# Designing a minibinder against an Imm35 domain protein

How does a small helical protein grip a surface that is mostly greasy but has charges scattered across it? It has to cover leucines, valines and tyrosines closely while leaving the charged groups either a partner or access to water. That is the problem posed by this site on an Immunity protein 35 domain-containing protein from a Pseudonocardiaceae bacterium. All the structures and outcomes here are computed, and none has been measured in the lab.

Target sequence: MNLHVLDETLRRLGIPTTLVSLGSGVDSAWCVVPADSGSWEVYWLSQGTTYSHVVLDDEPTACYCLLGKLVYDQVLAGEFELPG

Starting binder, 94 residues: MESFEEALRKLVEYFLKVIENPEKLTKENLEKLGDLIDDVLDEYIEEIENNEDSLIKAALIYSFYWDVKNKVSGDPEELRKKLIKIFRRYLEEN

Predicted complex (target, then binder):
Amino acid sequence: MNLHVLDETLRRLGIPTTLVSLGSGVDSAWCVVPADSGSWEVYWLSQGTTYSHVVLDDEPTACYCLLGKLVYDQVLAGEFELPG
Amino acid sequence: MESFEEALRKLVEYFLKVIENPEKLTKENLEKLGDLIDDVLDEYIEEIENNEDSLIKAALIYSFYWDVKNKVSGDPEELRKKLIKIFRRYLEEN
């Protein structure tokens, strides 16, 4: 899993990407960005403040983390069902 | 030769045991849970990458883990109750 595959996956699943930023920090969006240390960060960015900020060891882990947050948002909106 | 679905069920059982009793929701237990999640994702990466249902399940488990980890120092009670219901339903149906 990388940013390119994540973008393709979101489109294939029909998950809106209007509030998603892959590779950079953008206000009013869920962001997945590389850090200088070689780690990766996931957060919601609003008015210069990050929320639900996590630091992950590598790109695949960060991509899965963000995908899960977006999928769960779709479950809450009634677009997906939880398995089972 | 364990299937991804068998591994995921065991993962959900362990996750549920960590969250269903507030006294067990500790930093140590969350680290062990995180390691287990990482191990399952690594072992089943081919299935996860090639099966959308498996991908969705893996992504949800990981997101739920990070939500719990972020809330453990605050007030995780509402999140804990929600996840207990989700996981119990999953185990009953799978």
């Amino acid at each position: 899993m990388n940013l390119h595959v994540l973008d393709e996956t979101l489109r294939r699943l029909g998950i809106p990407t209007t509030l998603v930023s892959l590779g950079s920090g953008v206000d009013s969006a869920w962001c997945v960005v590389p850090a200088d240390s070689g780690s990766w960060e996931v957060y919601w960015l609003s008015q210069g403040t990050t929320y639900s900020h996590v630091v992950l060891d590598d790109e695949p882990t960060a991509c899965y983390c963000l995908l899960g947050k977006l999928v769960y948002d779709q479950v809450l909106a009634g677009e997906f069902e939880l398995p089972g | 030769m364990e299937s991804f679905e068998e591994a995921l069920r065991k993962l959900v059982e362990y996750f549920l045991k960590v969250i269903e009793n507030p006294e067990k929701l500790t930093k140590e237990n969350l680290e062990k849970l995180g390691d287990l999640i990482d191990d399952v994702l690594d072992e089943y990466i081919e299935e996860i990458e090639n099966n959308e249902d498996s991908l969705i399940k893996a992504a949800l488990i990981y997101s739920f883990y990070w939500d719990v980890k972020n809330k453990v120092s605050g007030d995780p009670e509402e999140l804990r109750k929600k996840l207990i219901k989700i996981f119990r339903r999953y185990l009953e149906e799978n």

The site centres on a target helix carrying T61, Y64, C65, L67, G68, K69, V71 and Y72. Around it lie an N-terminal helix with T9, R12 and L13, a strand with V54 and L56, and a C-terminal loop running from E81 to G84.

The starting binder lays its helix 4 across this surface, with support from helices 3 and 5. Binder E52 and D67 form salt bridges with target R12 and K69, respectively. Every edit is to the binder, and each mutant is built on and compared with the reference, meaning the best design so far.

## 1. A59V/Y90F

With A59V/Y90F, predicted affinity is lower. Binder A59 in helix 4 rests against target L67, and valine extends that contact to Y64 and G68. In helix 5, Y90 grazes target P83, while F90 brushes L82 through G84. Binder Y62 also loses target T61. A branched side chain may crowd the space between the helices, but the two edits cannot be separated here.

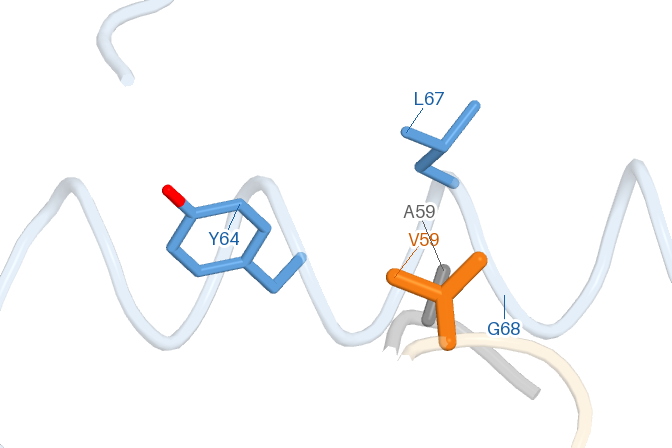
A59V beside target Y64, L67 and G68, with the old side chain gray, the new one orange and target residues blue. Throughout, dashed lines are the polar contacts of just the one model drawn; a bond that most other predictions lack is treated as absent in the text.

## 2. S63A

The predicted effect of S63A is negative. Binder S63, in the middle of helix 4, sits against target G68, where the missing side chain allows a close approach. Alanine removes only the hydroxyl, yet the mutant cannot be placed on the target with confidence. The original contact does not explain that sensitivity.

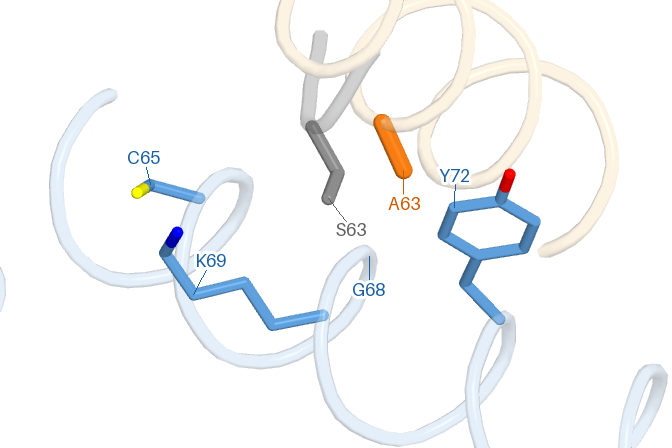
S63A with target C65, G68, K69 and Y72.

## 3. A59R/N70S

A59R/N70S brings a large predicted loss. Binder A59 had been against target L67, and N70, at the end of helix 4, only skimmed S52, H53 and V54. No reliable binding mode emerges. A long, charged arginine seems ill suited to an alanine's space beside a leucine, though N70S may contribute.

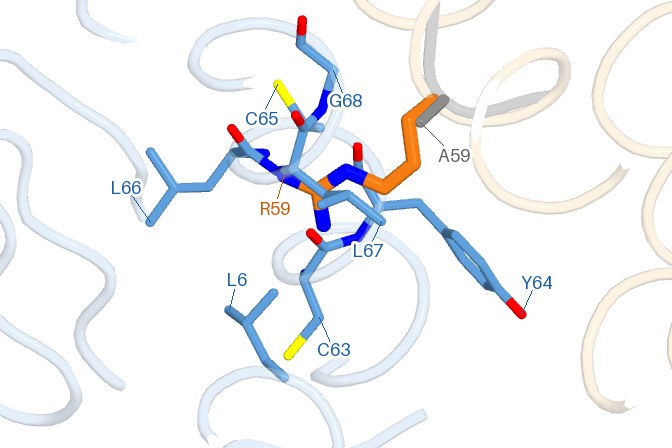
A59R, laid onto the earlier design's pose, among target residues including Y64, C65, L67 and G68.

## 4. E49L/Y62Q

E49L/Y62Q ranks far lower. Binder E49 in helix 3 had only glancing contact with target M1 and Y64, whereas Y62 in helix 4 lay against T61 and C65. Glutamine replaces that ring with a flexible amide, but the mutant's placement is too uncertain to show which edit matters.

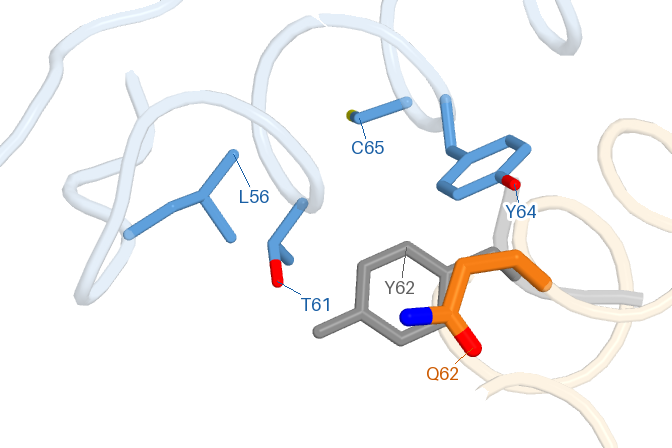
Y62Q with target L56, T61, Y64 and C65.

## 5. E49L/K57R/A58I/Y90F

E49L/K57R/A58I/Y90F gives a predicted gain. In helix 4, binder K57 leaned on target P83, and R57 now hydrogen-bonds to its backbone, a natural job for a guanidinium group. Binder L49 keeps its light touch on target M1 and Y64, while neither I58 nor F90 makes a steady contact.

Elsewhere, binder L41 gains target Y64, D53 gains P83 and I56 gains L13, although binder F64 leaves target Y72. The benefit may come from this resettling as much as from the hydrogen bond. No single edit can take the credit, and all four carry forward into the new reference.

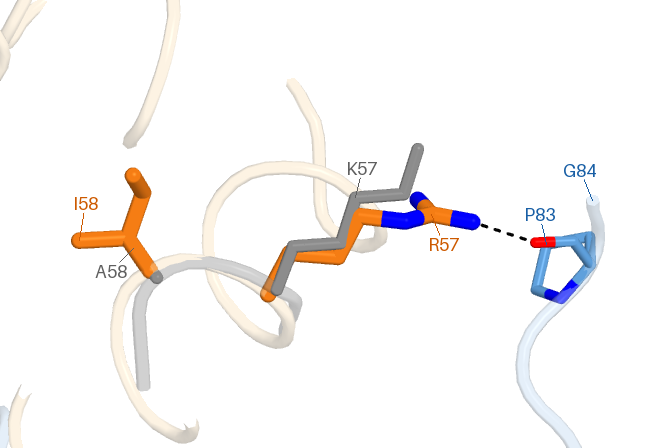
K57R and A58I with target P83 and G84.

## 6. L79M

L79M leaves predicted affinity essentially unchanged. Binder L79 in helix 5 contacts target Y72 and hydrogen-bonds to it through the backbone. Methionine keeps the nonpolar contact without that bond. Either side chain seems adequate beside the ring, and the reference keeps leucine.

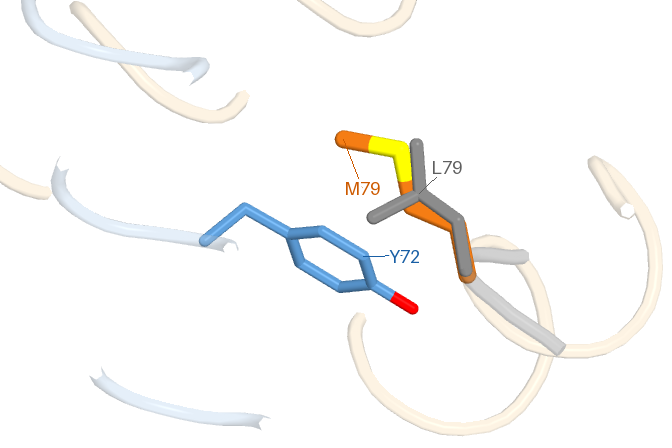
L79M next to target Y72.

## 7. D53Y/L55R

D53Y/L55R is expected to hurt badly. Both positions lie near the start of helix 4, where binder D53 touched target P83 and L55 nestled among M1, Y64 and L67. The mutant has no dependable pose. Putting a charge in that nonpolar cluster is a plausible cause, although the bulkier tyrosine could also interfere.

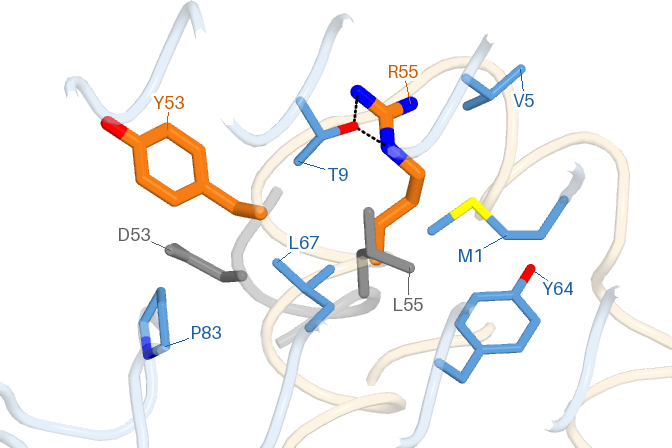
L55R and D53Y with target M1, V5, T9, Y64, L67 and P83.

## 8. Y62E/W66S

Predicted affinity is higher with Y62E/W66S. In the reference, binder Y62 contacts target T61 and Y64, and W66, a turn further along helix 4, contacts L56 and T61. Now E62 lies along target T61, Y64 and C65, while S66 touches V54. Binder F64 regains target Y72, and R57 trades its hydrogen bond to target P83 for a simple contact.

Removing two large rings may let the helix settle more comfortably, with glutamate's methylenes still supplying some nonpolar surface. Since Y62Q was part of a large predicted loss, shrinking position 62 is no general recipe. Both edits enter the reference as a pair.

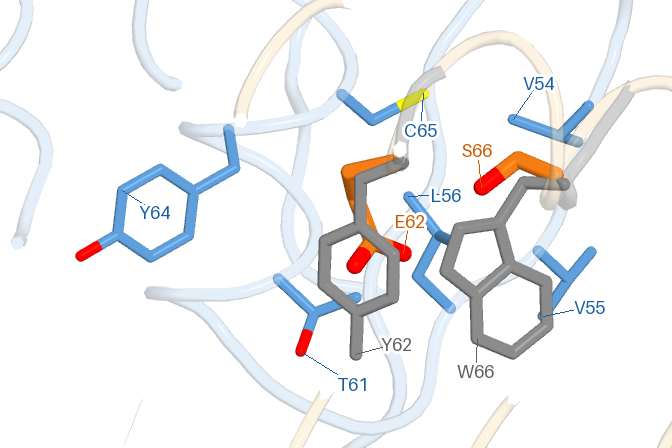
Y62E and W66S with target V54, V55, L56, T61, Y64 and C65.

## 9. E52S/L55F

The predicted effect of E52S/L55F is strongly negative. Binder E52 formed the salt bridge with target R12 and also touched L13, while L55 met Y64 and L67. Serine cannot replace that charge pairing, and phenylalanine may be too broad for the leucine's space. With no trustworthy pose, either explanation remains possible.

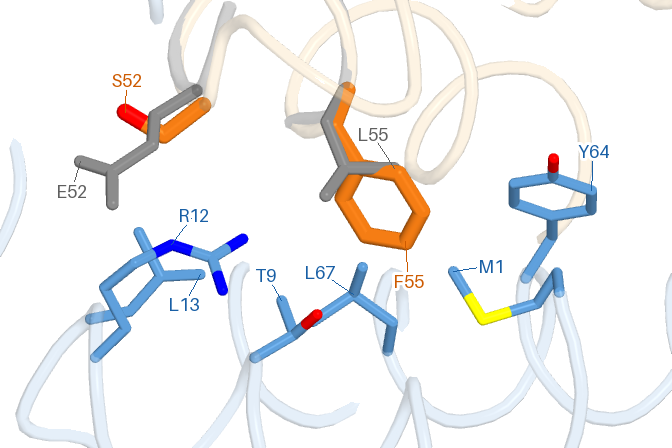
L55F and E52S, laid onto the earlier design's pose, with target M1, T9, R12, L13, Y64 and L67.

## 10. L55I/N70I

L55I/N70I ranks much lower. Binder L55 contacted target Y64 and L67, and N70 now rested on V54 at the other end of helix 4. Both replacements branch close to the backbone, and one also removes a polar amide. The modelled complex is too uncertain to assign the loss to either.

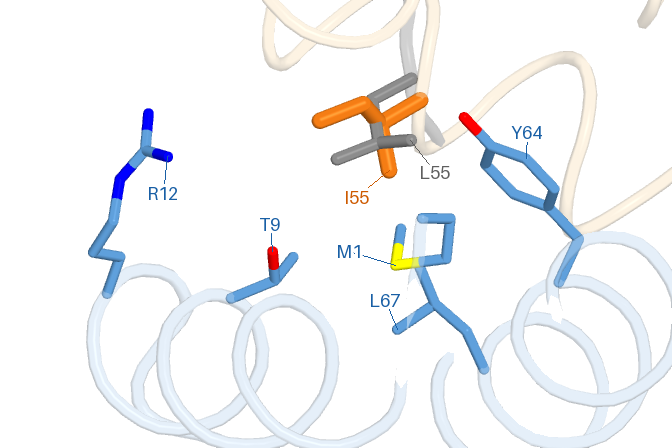
L55I with target M1, T9, R12, Y64 and L67.

## 11. L55I

L55I on its own is expected to help. Binder position 55 shifts from target Y64 and L67 to T9 on the N-terminal helix. Binder I48 and I58 pick up target Y64, and I56 moves from target V71 and P83 to L82, while R57 loses its contact with P83.

Isoleucine is about as greasy as leucine, so shape is the likely reason. This mutant becomes the reference. It also differs from the previous one only at position 70, which shows that N70I is responsible for the large predicted loss in that pair.

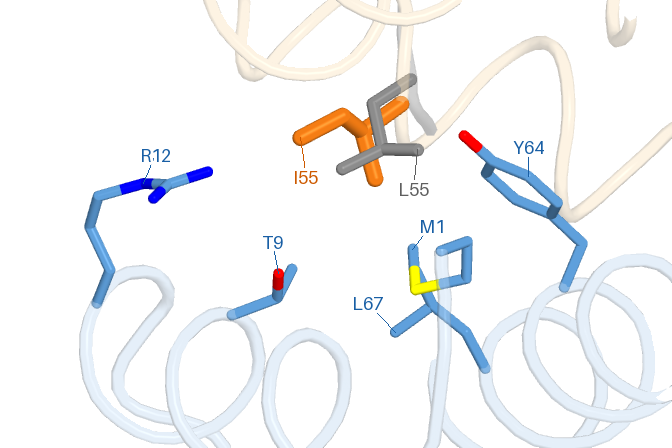
L55I alone, with target M1, T9, R12, Y64 and L67.

## 12. I48T/L60T/S63A/N70Q

Predicted affinity falls sharply with I48T/L60T/S63A/N70Q. Binder I48 covered target Y64, L60 covered V71, and N70 touched V54. Binder S63, still against target G68, had by now acquired a hydrogen bond to K69. No convincing pose remains. The threonines probably cover nonpolar patches less well, but four simultaneous edits leave the cause open.

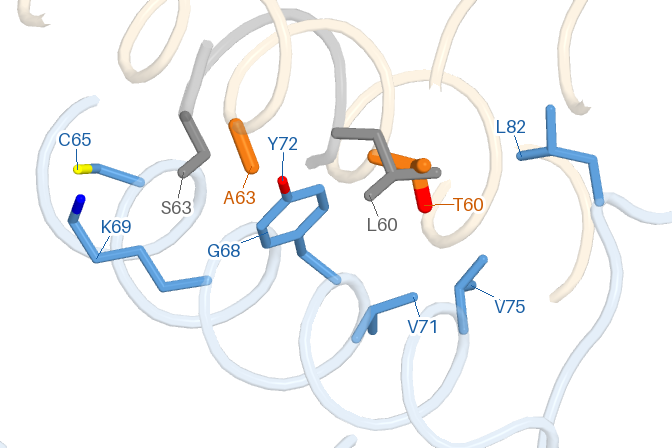
S63A and L60T with target residues including G68, K69, V71 and Y72.

## 13. D53M/R57E/N70Y/R89T

D53M/R57E/N70Y/R89T produces a large predicted loss. Binder position 53 moves from target P83 to L82, and Y70 adds L56 to the existing V54 contact. Binder R57 had been hydrogen-bonding to the backbone of target G84, but E57 holds nothing steadily. In helix 5, T89 touches target P83 and G84 in place of the arginine's salt bridge to E81.

The bridge from binder E52 to target R12 also disappears. The added nonpolar contacts apparently fail to make up for the missing polar ones, though no edit is isolated.

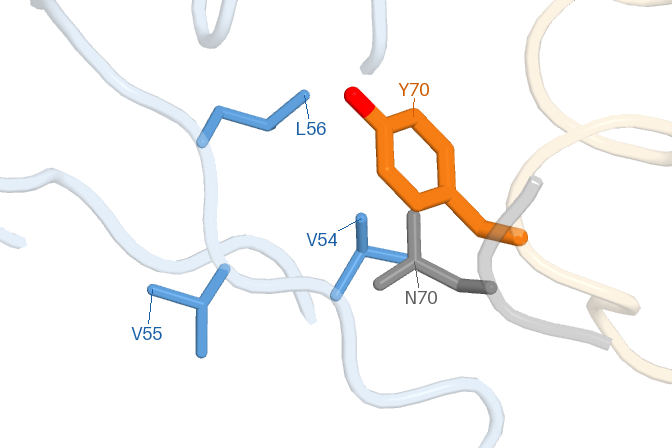
N70Y with target V54, V55 and L56.

## 14. S63A

On the current reference, S63A ranks about level. Alanine gives up the hydrogen bond to target K69 but stays against G68 and K69. Binder I55 gains target L67, while L79 loses Y72, among other shifts. The hydroxyl looks dispensable here, although the same edit was predicted to hurt the starting design. The contacts do not account for the difference, and serine stays.

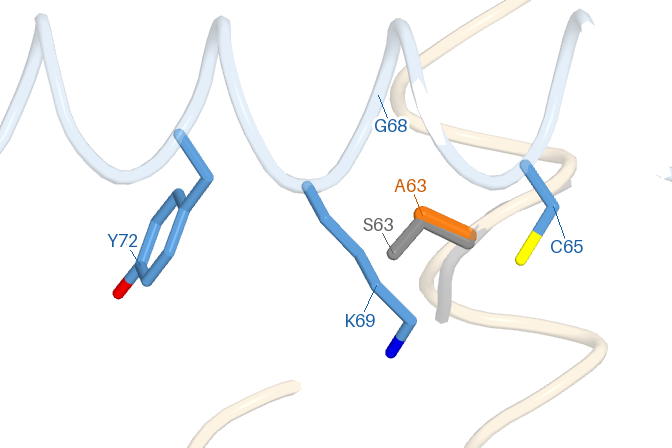
S63A with target C65, G68, K69 and Y72.

## 15. I55R

I55R lowers predicted affinity substantially. Binder I55 had been against target T9, and with arginine the binder finds no well-defined placement. This single edit supports the suspicion raised by D53Y/L55R. A positive charge probably fits poorly in these largely nonpolar surroundings, especially with target R12 nearby.

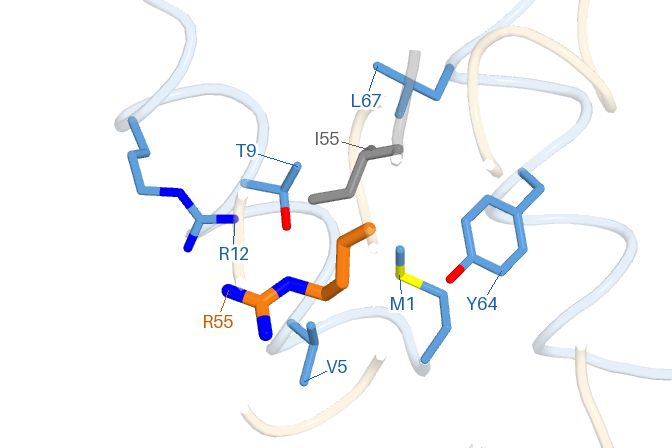
I55R, laid onto the earlier design's pose, with target M1, V5, T9, R12, Y64 and L67.

## 16. E93Y

The predicted effect of E93Y is neutral. Glutamate and tyrosine both touch target G84 from the end of binder helix 5. Binder I55 gains target L67 and F64 gains Y72, while the salt bridge from binder E52 to target R12 is among the losses. This peripheral position seems to offer a ring little extra, so E93 stays.

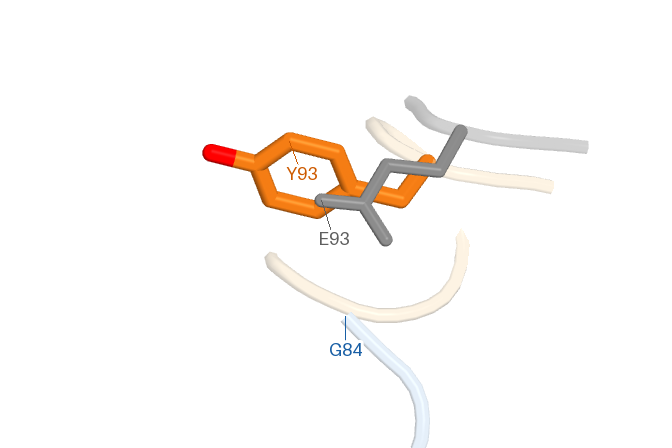
E93Y near target G84, with the old binder laid onto the new pose.

## 17. I48V/D53E/E62P/L79F

I48V/D53E/E62P/L79F ranks far below the reference. Binder I48 had contacted target Y64, D53 touched P83, E62 lay along T61, Y64 and C65, and L79 met Y72 and L76. The mutant cannot be positioned reliably. Proline is the obvious suspect, because it removes a backbone hydrogen bond in the middle of helix 4, but it is not tested alone.

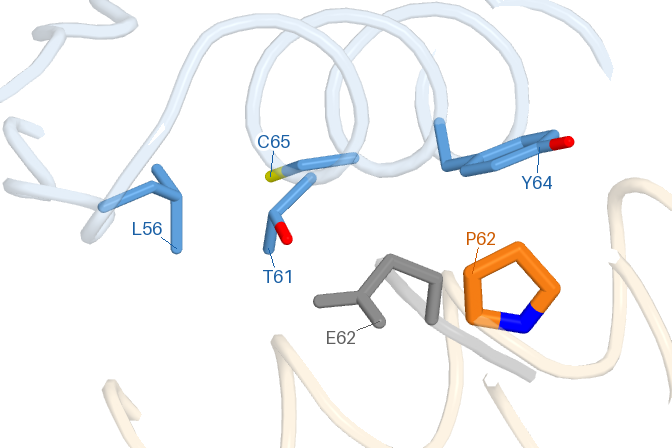
E62P with target L56, T61, Y64 and C65.

## 18. I86P

With I86P, the predicted loss is large. Binder I86 in helix 5 sits firmly against target L82, which proline scarcely reaches. Further away, binder I48 loses target Y64, I56 loses L82 and E62 loses T61, though binder F64 gains target Y72. Such widespread changes suggest that proline disturbs the helix as well as removing a nonpolar contact.

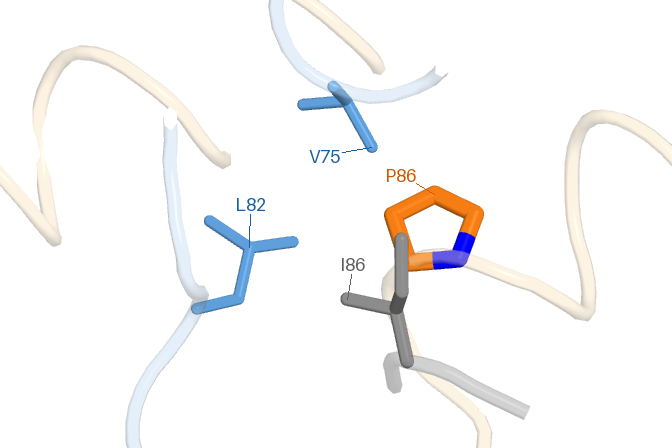
I86P with target V75 and L82.

## 19. L49F/E62W/N70L/E93D

Predicted affinity is much lower for L49F/E62W/N70L/E93D. In the reference, binder L49 meets target V5, E62 spans T61, Y64 and C65, N70 touches V54, and E93 touches G84. No credible pose is found. The new rings may crowd the interface, and N70L resembles the unfavorable N70I, but their shares are unknown.

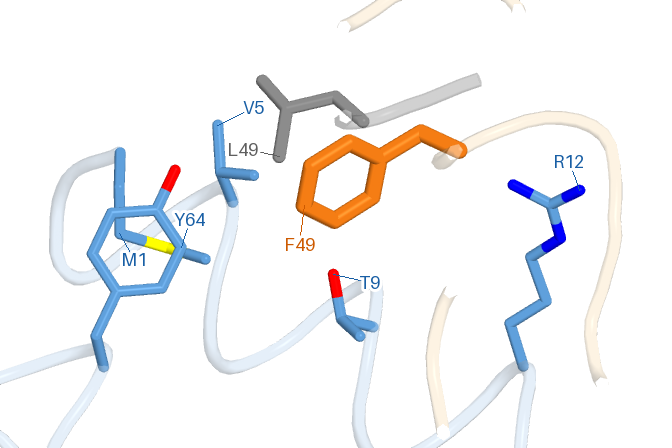
L49F with target M1, V5, T9, R12 and Y64.

## What this target wants from a binder

The best design overall is mutant 11, which carries E49L/L55I/K57R/A58I/Y62E/W66S/Y90F. It ranks far higher than the start, and its interface is predicted with confidence.

Final sequence: MESFEEALRKLVEYFLKVIENPEKLTKENLEKLGDLIDDVLDEYIEEILNNEDSIIRIALIESFYSDVKNKVSGDPEELRKKLIKIFRRFLEEN

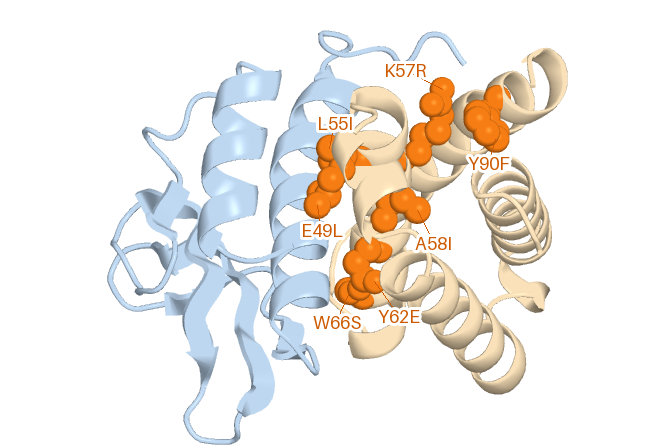
The whole final complex, with the target pale blue, the binder pale orange and the side chains that differ from the start as orange spheres.

The predictions favor an intact helix 4 with compact nonpolar side chains against the target's helices. Binder I55 meets target T9, I56 meets L13 and L82, and L60 meets V71, while binder L41, I48, I58 and A59 surround target Y64. From helix 5, binder L79 covers target Y72 and L76, and I86 covers L82. Shape matters at position 55, where isoleucine outranks leucine, and methionine is tolerated at 79.

Small residues appear to suit binder positions 59 and 63, which face target L67 and G68. Serine is the safer choice at 63, since tolerance of alanine depends on the background. Near target T61, C65 and V54, the predictions prefer the binder pair E62 and S66 to the original aromatics, with asparagine retained at 70.

Polar partners complete the modelled interface. Binder E52 pairs with target R12, D67 with K69 and R89 with E81, while binder R57 and N94 hydrogen-bond to the backbone of target G84. Their individual worth is not established, and the R12 bridge can lapse without a net predicted loss.

The clearest things to avoid, by these predictions, are arginine at binder position 55, isoleucine at 70 and proline at 86. Bulk at 59, proline or tryptophan at 62, and threonine at 48 or 60 are also suspect, though they appear only alongside other edits.